Designing an antibody Fv against a Microbacteriaceae helix-turn-helix protein

The binder covers a mostly helical surface of its target, a helix-turn-helix protein from Microbacteriaceae, where arginines lie among acidic and nonpolar side chains.

Target sequence: MVLVRQEIGDVLRDFRLQKGRTLRQVAGDASVALGYLSEVERGQKEASSEILAAVADALGTPLSIIMSEVSGRLAVMEGIDRVTGDSVPDTVPADLVAGFDAGLVRR

Starting antibody variable domains: VH: QVQLQESGPGLVQPSQSLSITCTVSGFAKAGYHMHWVRQSPGKGLEWLGVILVGILTSYNAAFISRLSISKDNSKSQVFFKMNSLQTNDTAIYFCVRMAGRRSDQAYWGQGTLVTVSA VL: DVLMTQTPLSLPVSLGDQASISCRSSQTLLEDDDDDALEWYLQKPGQSPKLLIYKASNRASGVPDRFSGSGSGTDFTLKISRVEAADLGVYYCFQNLYQPFTFGGGTKLEIK

In silico complex, binder last:
Amino acid sequence: MVLVRQEIGDVLRDFRLQKGRTLRQVAGDASVALGYLSEVERGQKEASSEILAAVADALGTPLSIIMSEVSGRLAVMEGIDRVTGDSVPDTVPADLVAGFDAGLVRR
Amino acid sequence: QVQLQESGPGLVQPSQSLSITCTVSGFAKAGYHMHWVRQSPGKGLEWLGVILVGILTSYNAAFISRLSISKDNSKSQVFFKMNSLQTNDTAIYFCVRMAGRRSDQAYWGQGTLVTVSA
Amino acid sequence: DVLMTQTPLSLPVSLGDQASISCRSSQTLLEDDDDDALEWYLQKPGQSPKLLIYKASNRASGVPDRFSGSGSGTDFTLKISRVEAADLGVYYCFQNLYQPFTFGGGTKLEIK
Repeated sequence: MVLVRQEIGDVLRDFRLQKGRTLRQVAGDASVALGYLSEVERGQKEASSEILAAVADALGTPLSIIMSEVSGRLAVMEGIDRVTGDSVPDTVPADLVAGFDAGLVRR
Repeated sequence: QVQLQESGPGLVQPSQSLSITCTVSGFAKAGYHMHWVRQSPGKGLEWLGVILVGILTSYNAAFISRLSISKDNSKSQVFFKMNSLQTNDTAIYFCVRMAGRRSDQAYWGQGTLVTVSA
Repeated sequence: DVLMTQTPLSLPVSLGDQASISCRSSQTLLEDDDDDALEWYLQKPGQSPKLLIYKASNRASGVPDRFSGSGSGTDFTLKISRVEAADLGVYYCFQNLYQPFTFGGGTKLEIK
């Protein structure tokens, strides 16, 4: 419960790094202040639903995929479900992630 | 004590697939990102990819067409598969829990030598 | 890909000397105003790399205070104030900001 903002922040940073984007680039594309996004990624600020959506759009990643990763991290910490969650495969569709990476790398 | 141990085939023929299992122990509650790195005399240390705490993966673009990383959290195992090996894929392969924003420690397995030779 | 250039490639020293190793990145590693995504590793013969420094200047747990990291942006330095036999091996810098994450080519610290 208290750790949700930390897990969200960590996941946002992981996706940003996967896309080869700087904090400045994502903040600019999402129309948020650099310092604010930095604090969100560090788990020091709660991001609103609107900010999460804007950052997801800036990353070119569906918010549902981001939240699925958050859910998986929380489940591990809580010890509630099996390690292979019922609704998500143990391997994320590599073509979805690979397509985003390949497109970003070419730019 | 966190420990990582790679288990691989040692010798592989060209064009075949490589499978390595990383077994994680001493790490009970928190999830972990698991990175894969290889080391060869010609290219040094190369980052290959990562599987995140959840299920998401990210791969080095140079390897993305032939690399797959997966995991089984119930067995504390991470699996590395690379297809279409060539002799220049001869290297020591490591699984690595790298330092993160919230960690001042990194853990490397001992590495497993994979030789690609006819 | 971010190119990581280490100098020198080989650094012969006497025990007790100060040693200094340089790492330069082809892009800034400054993630925000406070953090550079730069790590230093030591690999001793027959062993896996061991983390020495993270975020350019923070010593990892258990690393002696004779190791210090400095620099920001694109230019980074690792210093060893009094080299001991246990410090011999190959030092690598590593960036973890831009995928693919990349290592420097290594600097071999060895006895004269």

Binder residues carry H: for the heavy chain or L: for the light chain, and target residues have no prefix. Numbering is sequential along each chain and follows no antibody scheme. Every structure and binding outcome here comes from computation, not experiment.

At the start, CDR-L1 and CDR-H3 meet the target's R13, R16 and R42, CDR-H2 lies across D14, Q18 and E69, and CDR-L3 reaches the loop at G20 and T22. Each step edits the current lead, the best design so far.

Step 1. L:E31→W replaces a glutamate that forms salt bridges with R13 and R16, close to the like-charged E41. Is this a gain, a loss or neutral for binding? Prediction: A loss. The variant cannot be placed reliably on the target, and the starting design stays. Pairing with the arginines probably matters more than relieving repulsion from E41.

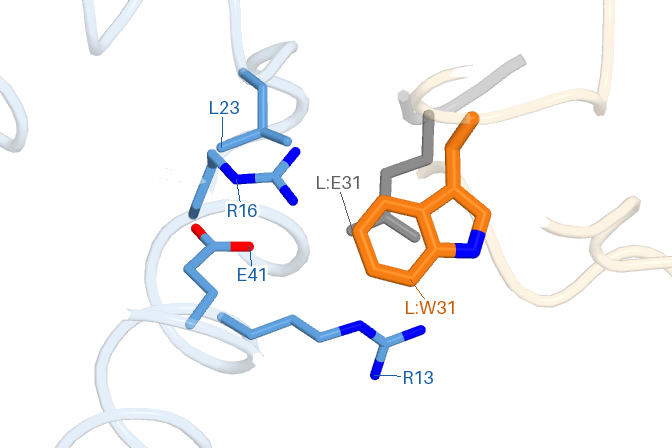
L:E31→W beside R13, R16, L23 and E41, with the old side chain gray, the new one orange and target residues blue. Dashes in these pictures mark polar contacts in a single prediction; the description keeps to bonds found in a majority of the models.

Step 2. H:L52→I, H:I55→S and H:R101→T come together. H:L52 touches D14 and E69, while H:I55 touches V88 and makes a backbone hydrogen bond to E69. H:R101 pairs with E41 amid R13, R16 and R42. Does affinity rise or fall? Prediction: It falls, and the edits are dropped. No dependable bound structure emerges, so contacts cannot show which edit is responsible.

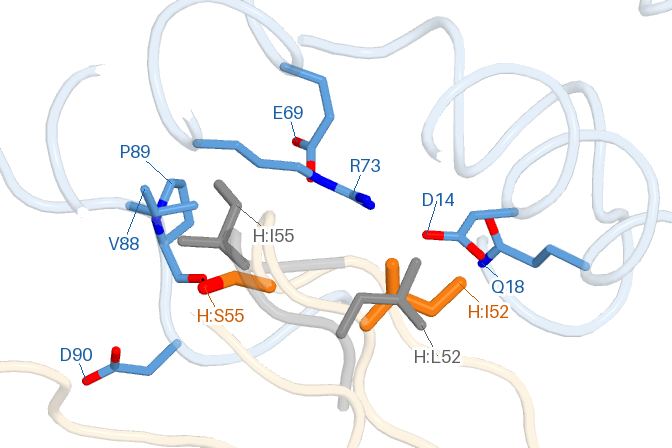
H:I55→S and H:L52→I, with D14, Q18, E69 and V88.

Step 3. H:R102→Y replaces an arginine that pairs with D10 and hydrogen-bonds to the R42 backbone. L:N96→T and L:Q99→T alter residues that graze L17 and rest against Q18, respectively. Does this variant gain binding? Prediction: No, it loses binding and is set aside. Its placement is uncertain, though removing the charge opposite D10 is one plausible cost.

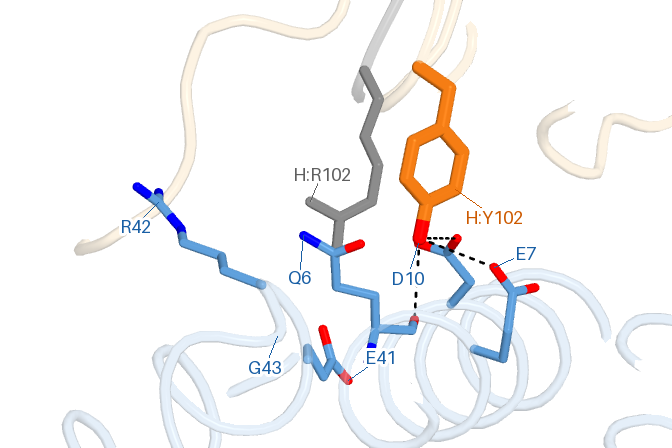
H:R102→Y, with Q6, E7, D10 and R42.

Step 4. H:G31→R, H:L52→F and H:R101→Y change a glycine that brushes V76, the leucine against D14 and E69, and the arginine paired with E41. Gain, loss or neutral? Prediction: A large gain, and all three edits enter the current lead. In a different binding pose, H:R31 pairs with E7 and touches M77, while H:F52 covers D14, L17 and Q18. H:Y101 lies against R13, E41 and R42, hydrogen-bonding to R13 and E41. Tyrosine plausibly relieves repulsion among the arginines while still engaging E41, but no edit can be credited alone.

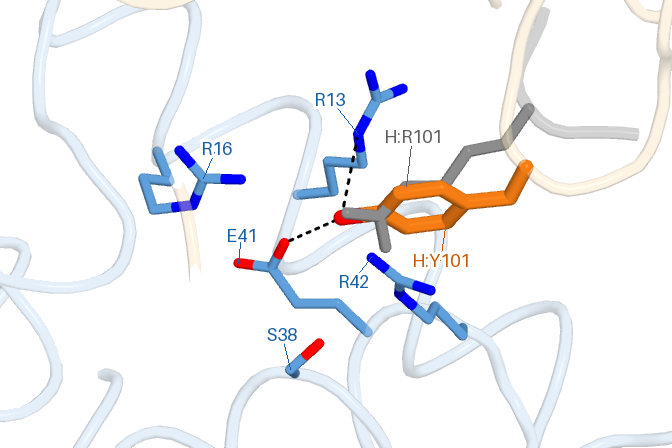
H:R101→Y among R13, R16, S38, E41 and R42.

Step 5. H:I55→L alters a residue that now lacks a stable contact, H:L56→D replaces a leucine against F15 and Q18, and L:D33→E lengthens the partner of R24. What happens to affinity? Prediction: It falls sharply, so the current lead stays. The binder adopts another pose, with H:D56 pairing with K19, H:L55 still unengaged, and L:E33 meeting L34 and S38 instead of R24. Trading nonpolar packing for charge may hurt, but the edits' effects are entangled.

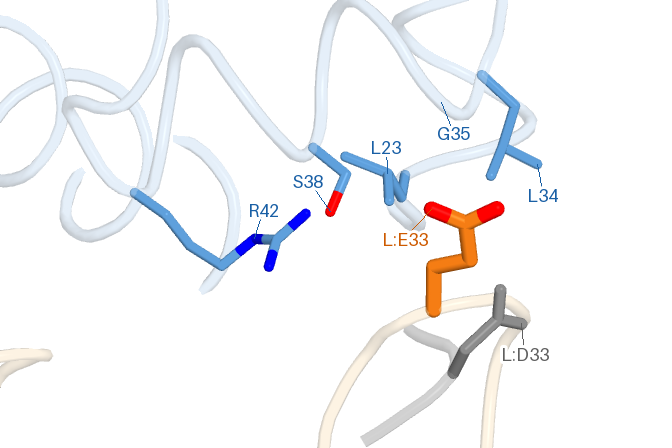
L:D33→E near L34, S38 and R42, with the old binder laid onto the new pose.

Step 6. H:I55→S changes the same unengaged residue, H:Y101→W replaces the tyrosine bonded to R13 and E41, and L:E31→V removes the acid paired with R16. Is this a gain of binding? Prediction: No, it is a large loss, and nothing is kept. In a different pose, H:S55 grazes E69, H:W101 touches R13 and L:V31 touches L17. Losing polar bonds around the arginines is a likely contributor.

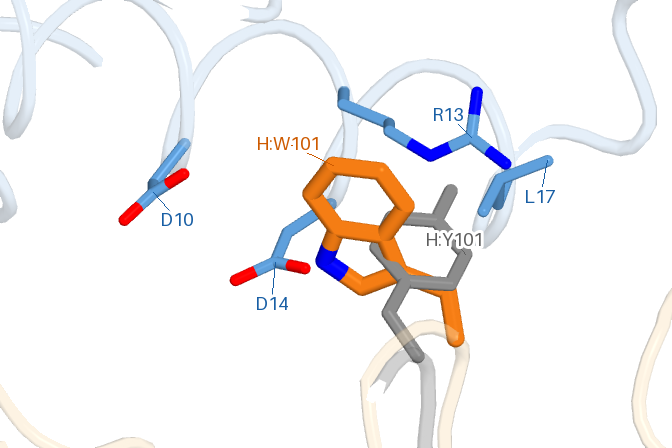
H:Y101→W near D10, R13, D14 and L17, with the old binder superposed on the new pose.

Step 7. H:G54→H adds a side chain where glycine only skims E69 and R73. How would you label its effect on binding? Prediction: A loss, leaving the current lead unchanged. Histidine hydrogen-bonds to E69 and touches G72 and V83, and H:N73 bonds to D81. However, the pose shifts, H:F52 leaves L17 and Q18, and H:H33 loses its packing against D14. The new contacts apparently do not repay those costs in this setting.

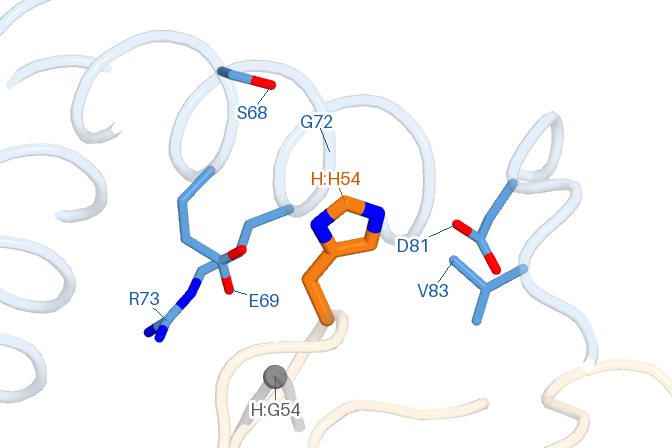
H:G54→H, with E69, G72, R73 and V83.

Step 8. L:D35→H replaces an aspartate that forms a salt bridge with R42. Does the variant gain or lose affinity? Prediction: It loses a great deal, so aspartate stays. Histidine finds no lasting partner and the binder shifts, although L:E31 picks up a salt bridge with R13. A mostly neutral ring is probably a poor substitute for negative charge beside R42.

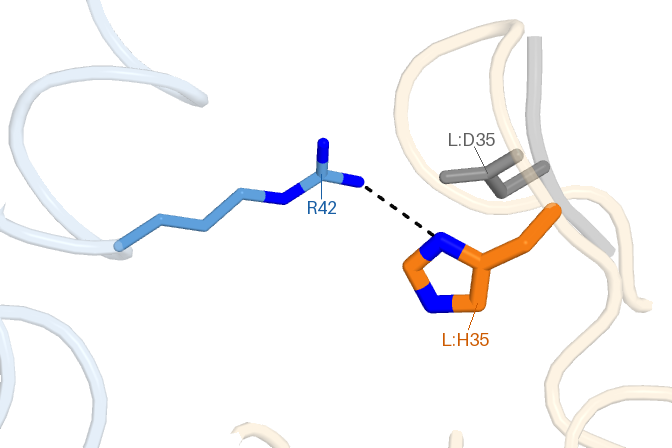
L:D35→H, with the target's R42.

Step 9. H:R31→K alters the contact with E7 and M77, H:G54→M enlarges the glycine near E69 and R73, and L:D33→N neutralizes the partner of R24. Should this count as a gain? Prediction: No, binding weakens and the edits are discarded. H:K31 pairs with E7 and D10, H:M54 touches E69, and L:N33 only brushes S38 and R42. As the pose shifts, H:Y101 loses hold of E41, which may contribute along with the missing R24 bridge.

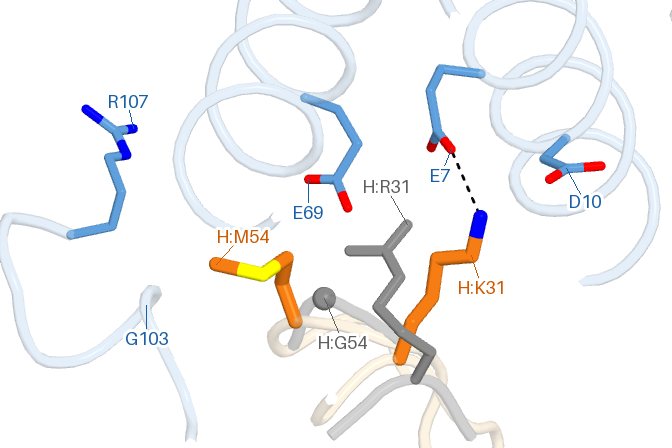
H:R31→K and H:G54→M near E7, D10 and E69, with the old binder laid onto the new pose.

Step 10. H:V53→T changes a valine against R73, H:S58→Y enlarges a serine skimming L17 and Q18, and H:Y101→W again replaces the partner of R13 and E41. Gain, loss or neutral? Prediction: A large loss, and the current lead holds. H:T53 touches R73 and V76 and H:Y58 meets Q18, while H:F52 slips off L17 and Q18. H:W101 lies against R13 and R42 without tyrosine's hydrogen bonds. As in step 6, this suggests a role for the hydroxyl, although neither step isolates it.

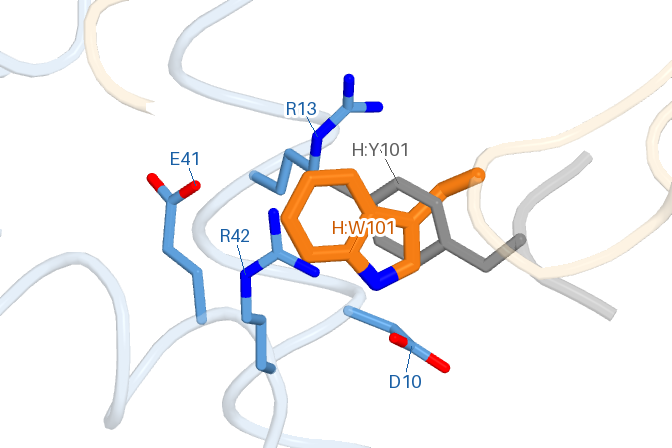
H:Y101→W near R13, E41 and R42, with the old binder superposed on the new pose.

Step 11. H:R31→K and H:R102→H replace the arginines paired with E7 and D10, respectively, and L:Q99→T shortens a residue hydrogen-bonded to the L17 backbone. Which way does affinity move? Prediction: Down, so none is carried forward. H:K31 touches M77 without pairing with E7, H:H102 hydrogen-bonds to D10, and L:T99 grazes L17 and G20. Weaker charge pairing with this acidic patch may explain part of the loss.

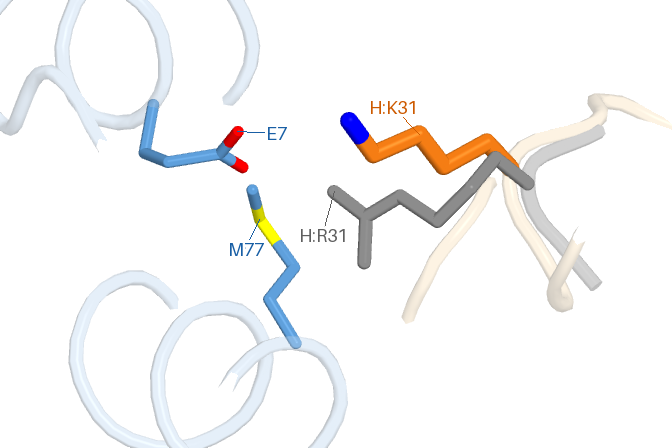
H:R31→K near E7 and M77, with the old binder laid onto the new pose.

Step 12. H:I55→L, now alone, moves the branch point of a side chain with no stable target contact. Does binding improve? Prediction: No, it weakens greatly, and isoleucine stays. Leucine just brushes E69, while the pose shifts and H:F52 leaves L17 and Q18. The local contacts do not explain so large an effect, though isoleucine may help shape the loop. This edit could also account for the loss in step 5.

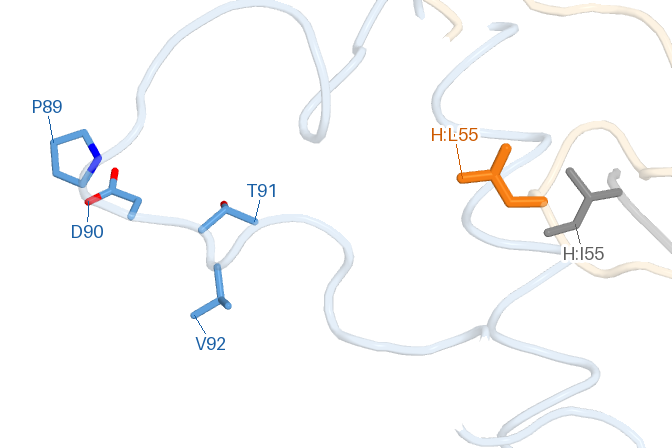
H:I55→L, with P89, D90, T91 and V92.

Step 13. H:R31→S shortens the residue reaching E7 and M77, H:V53→I enlarges the one against R73, and H:G54→N adds an amide near E69 and R73. Is the effect on binding a gain, a loss or neutral? Prediction: A large loss, and the edits are dropped. Without a trustworthy model of the complex, the cause remains open.

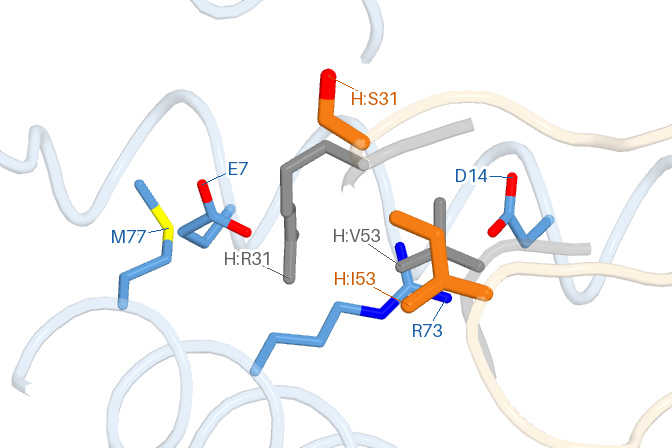
H:V53→I and H:R31→S near E7, D14, R73 and M77, with the variant laid onto the earlier design's pose.

Step 14. H:A30→G trims a residue with no lasting contact, H:G54→H revisits the glycine near E69 and R73, and L:Q99→T alters the partner of the L17 backbone. Does affinity rise or fall? Prediction: It rises greatly, and this variant becomes the current lead. H:G30 grazes V76, H:H54 bonds to E69 and touches G72, and L:T99 rests against L17 while bonding to its backbone. The shifted pose brings H:V53 onto V76 and H:L56 onto D14, though H:R31 releases E7 and H:H33 releases D14. Since histidine alone loses in step 7, its companions matter. Perhaps a more flexible CDR-H1, a closer fit at L17, or both help accommodate it.

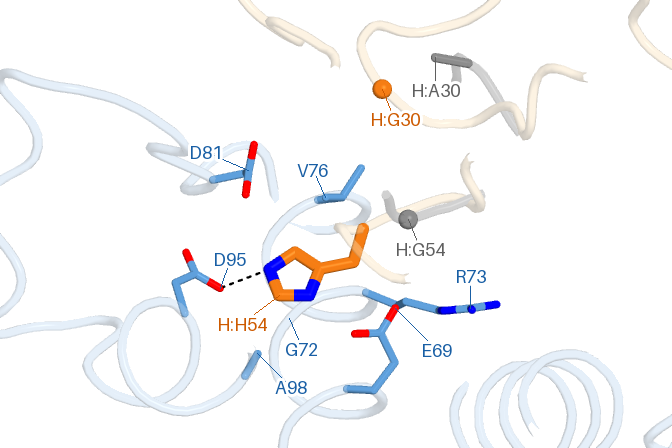
H:G54→H and H:A30→G, with E69, G72, R73 and V76.

Step 15. H:S58→A removes the hydroxyl from a serine now resting against Q18. Is this a gain-of-binding variant? Prediction: Yes, it gains binding, and alanine joins the current lead. The Q18 contact persists, so the contacts offer no clear explanation. A small nonpolar group may simply be easier to bury here than a hydroxyl.

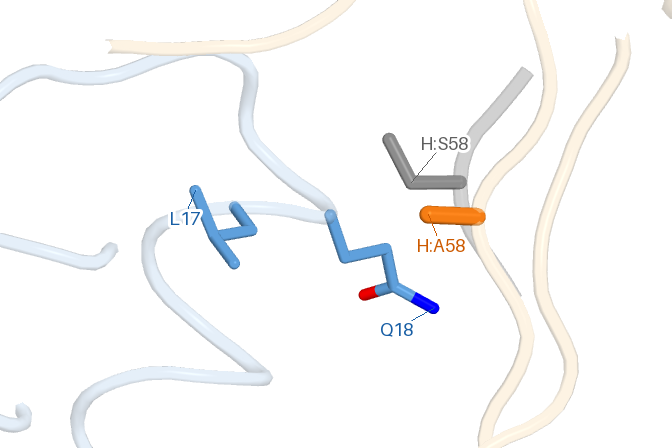
H:S58→A beside L17 and Q18.

Step 16. H:Q105→T changes a CDR-H3 residue with no consistent target contact. Gain, loss or neutral? Prediction: Neutral, with binding about the same, so the current lead is retained. Threonine does not engage the target either, which probably explains why little changes.

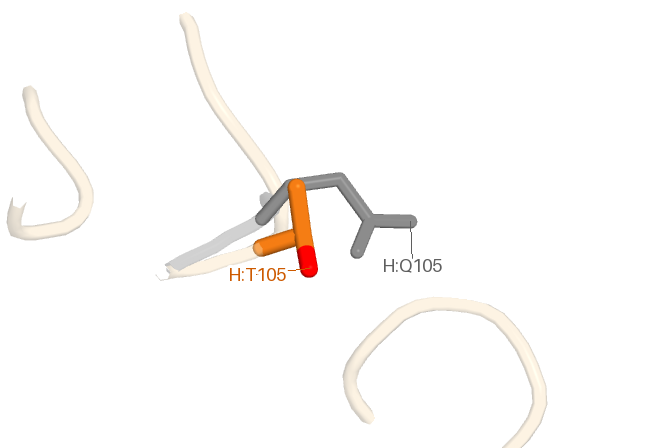
H:Q105→T, with no target residue close enough to be drawn.

The best design overall comes from step 15. It carries H:A30→G, H:G31→R, H:L52→F, H:G54→H, H:S58→A, H:R101→Y and L:Q99→T. Its interface is modelled with confidence, and it is predicted to bind far better than the start.

Final sequences: VH: QVQLQESGPGLVQPSQSLSITCTVSGFAKGRYHMHWVRQSPGKGLEWLGVIFVHILTAYNAAFISRLSISKDNSKSQVFFKMNSLQTNDTAIYFCVRMAGYRSDQAYWGQGTLVTVSA VL: DVLMTQTPLSLPVSLGDQASISCRSSQTLLEDDDDDALEWYLQKPGQSPKLLIYKASNRASGVPDRFSGSGSGTDFTLKISRVEAADLGVYYCFQNLYTPFTFGGGTKLEIK

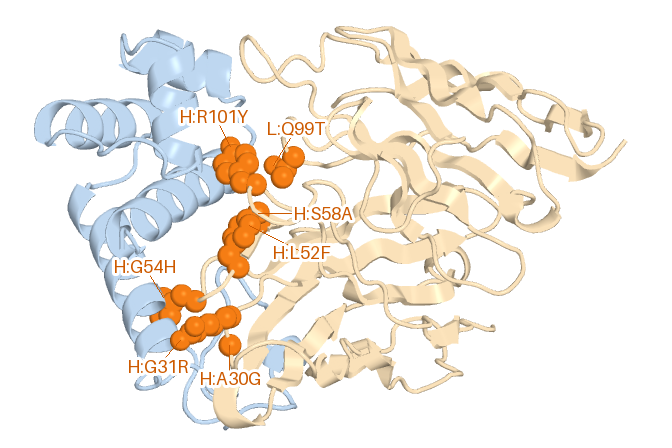
The final complex, with the target pale blue, the binder pale orange and side chains that differ from the start as orange spheres.

What does this target want from a binder? Around its arginines, the predictions favor acidic side chains: L:E31 pairs with R16 and R42, and L:D32 and L:D35 also meet R42. Single edits support the acids at L:31 and L:35. Nearby, the favored design has a neutral, hydrogen-bonding tyrosine at H:101 and an arginine at H:102 facing D10, though that evidence comes from combined edits.

Across D14, F15, L17 and Q18, the predictions favor close packing from aromatic H:F52, nonpolar H:L56, small H:A58 and compact L:T99. H:V53 and H:R31 extend the contact to R73, V76 and M77, and the heavy-chain framework meets the loop around V83. Histidine at H:54 engages E69, but is favored only in the company of H:G30 and L:T99.

The predictions argue against removing the acids at L:31 or L:35, against even a conservative leucine in place of H:I55 and, less directly, against tryptophan at H:101. Any new contact needs weighing against what the rest of the interface gives up as the binder shifts.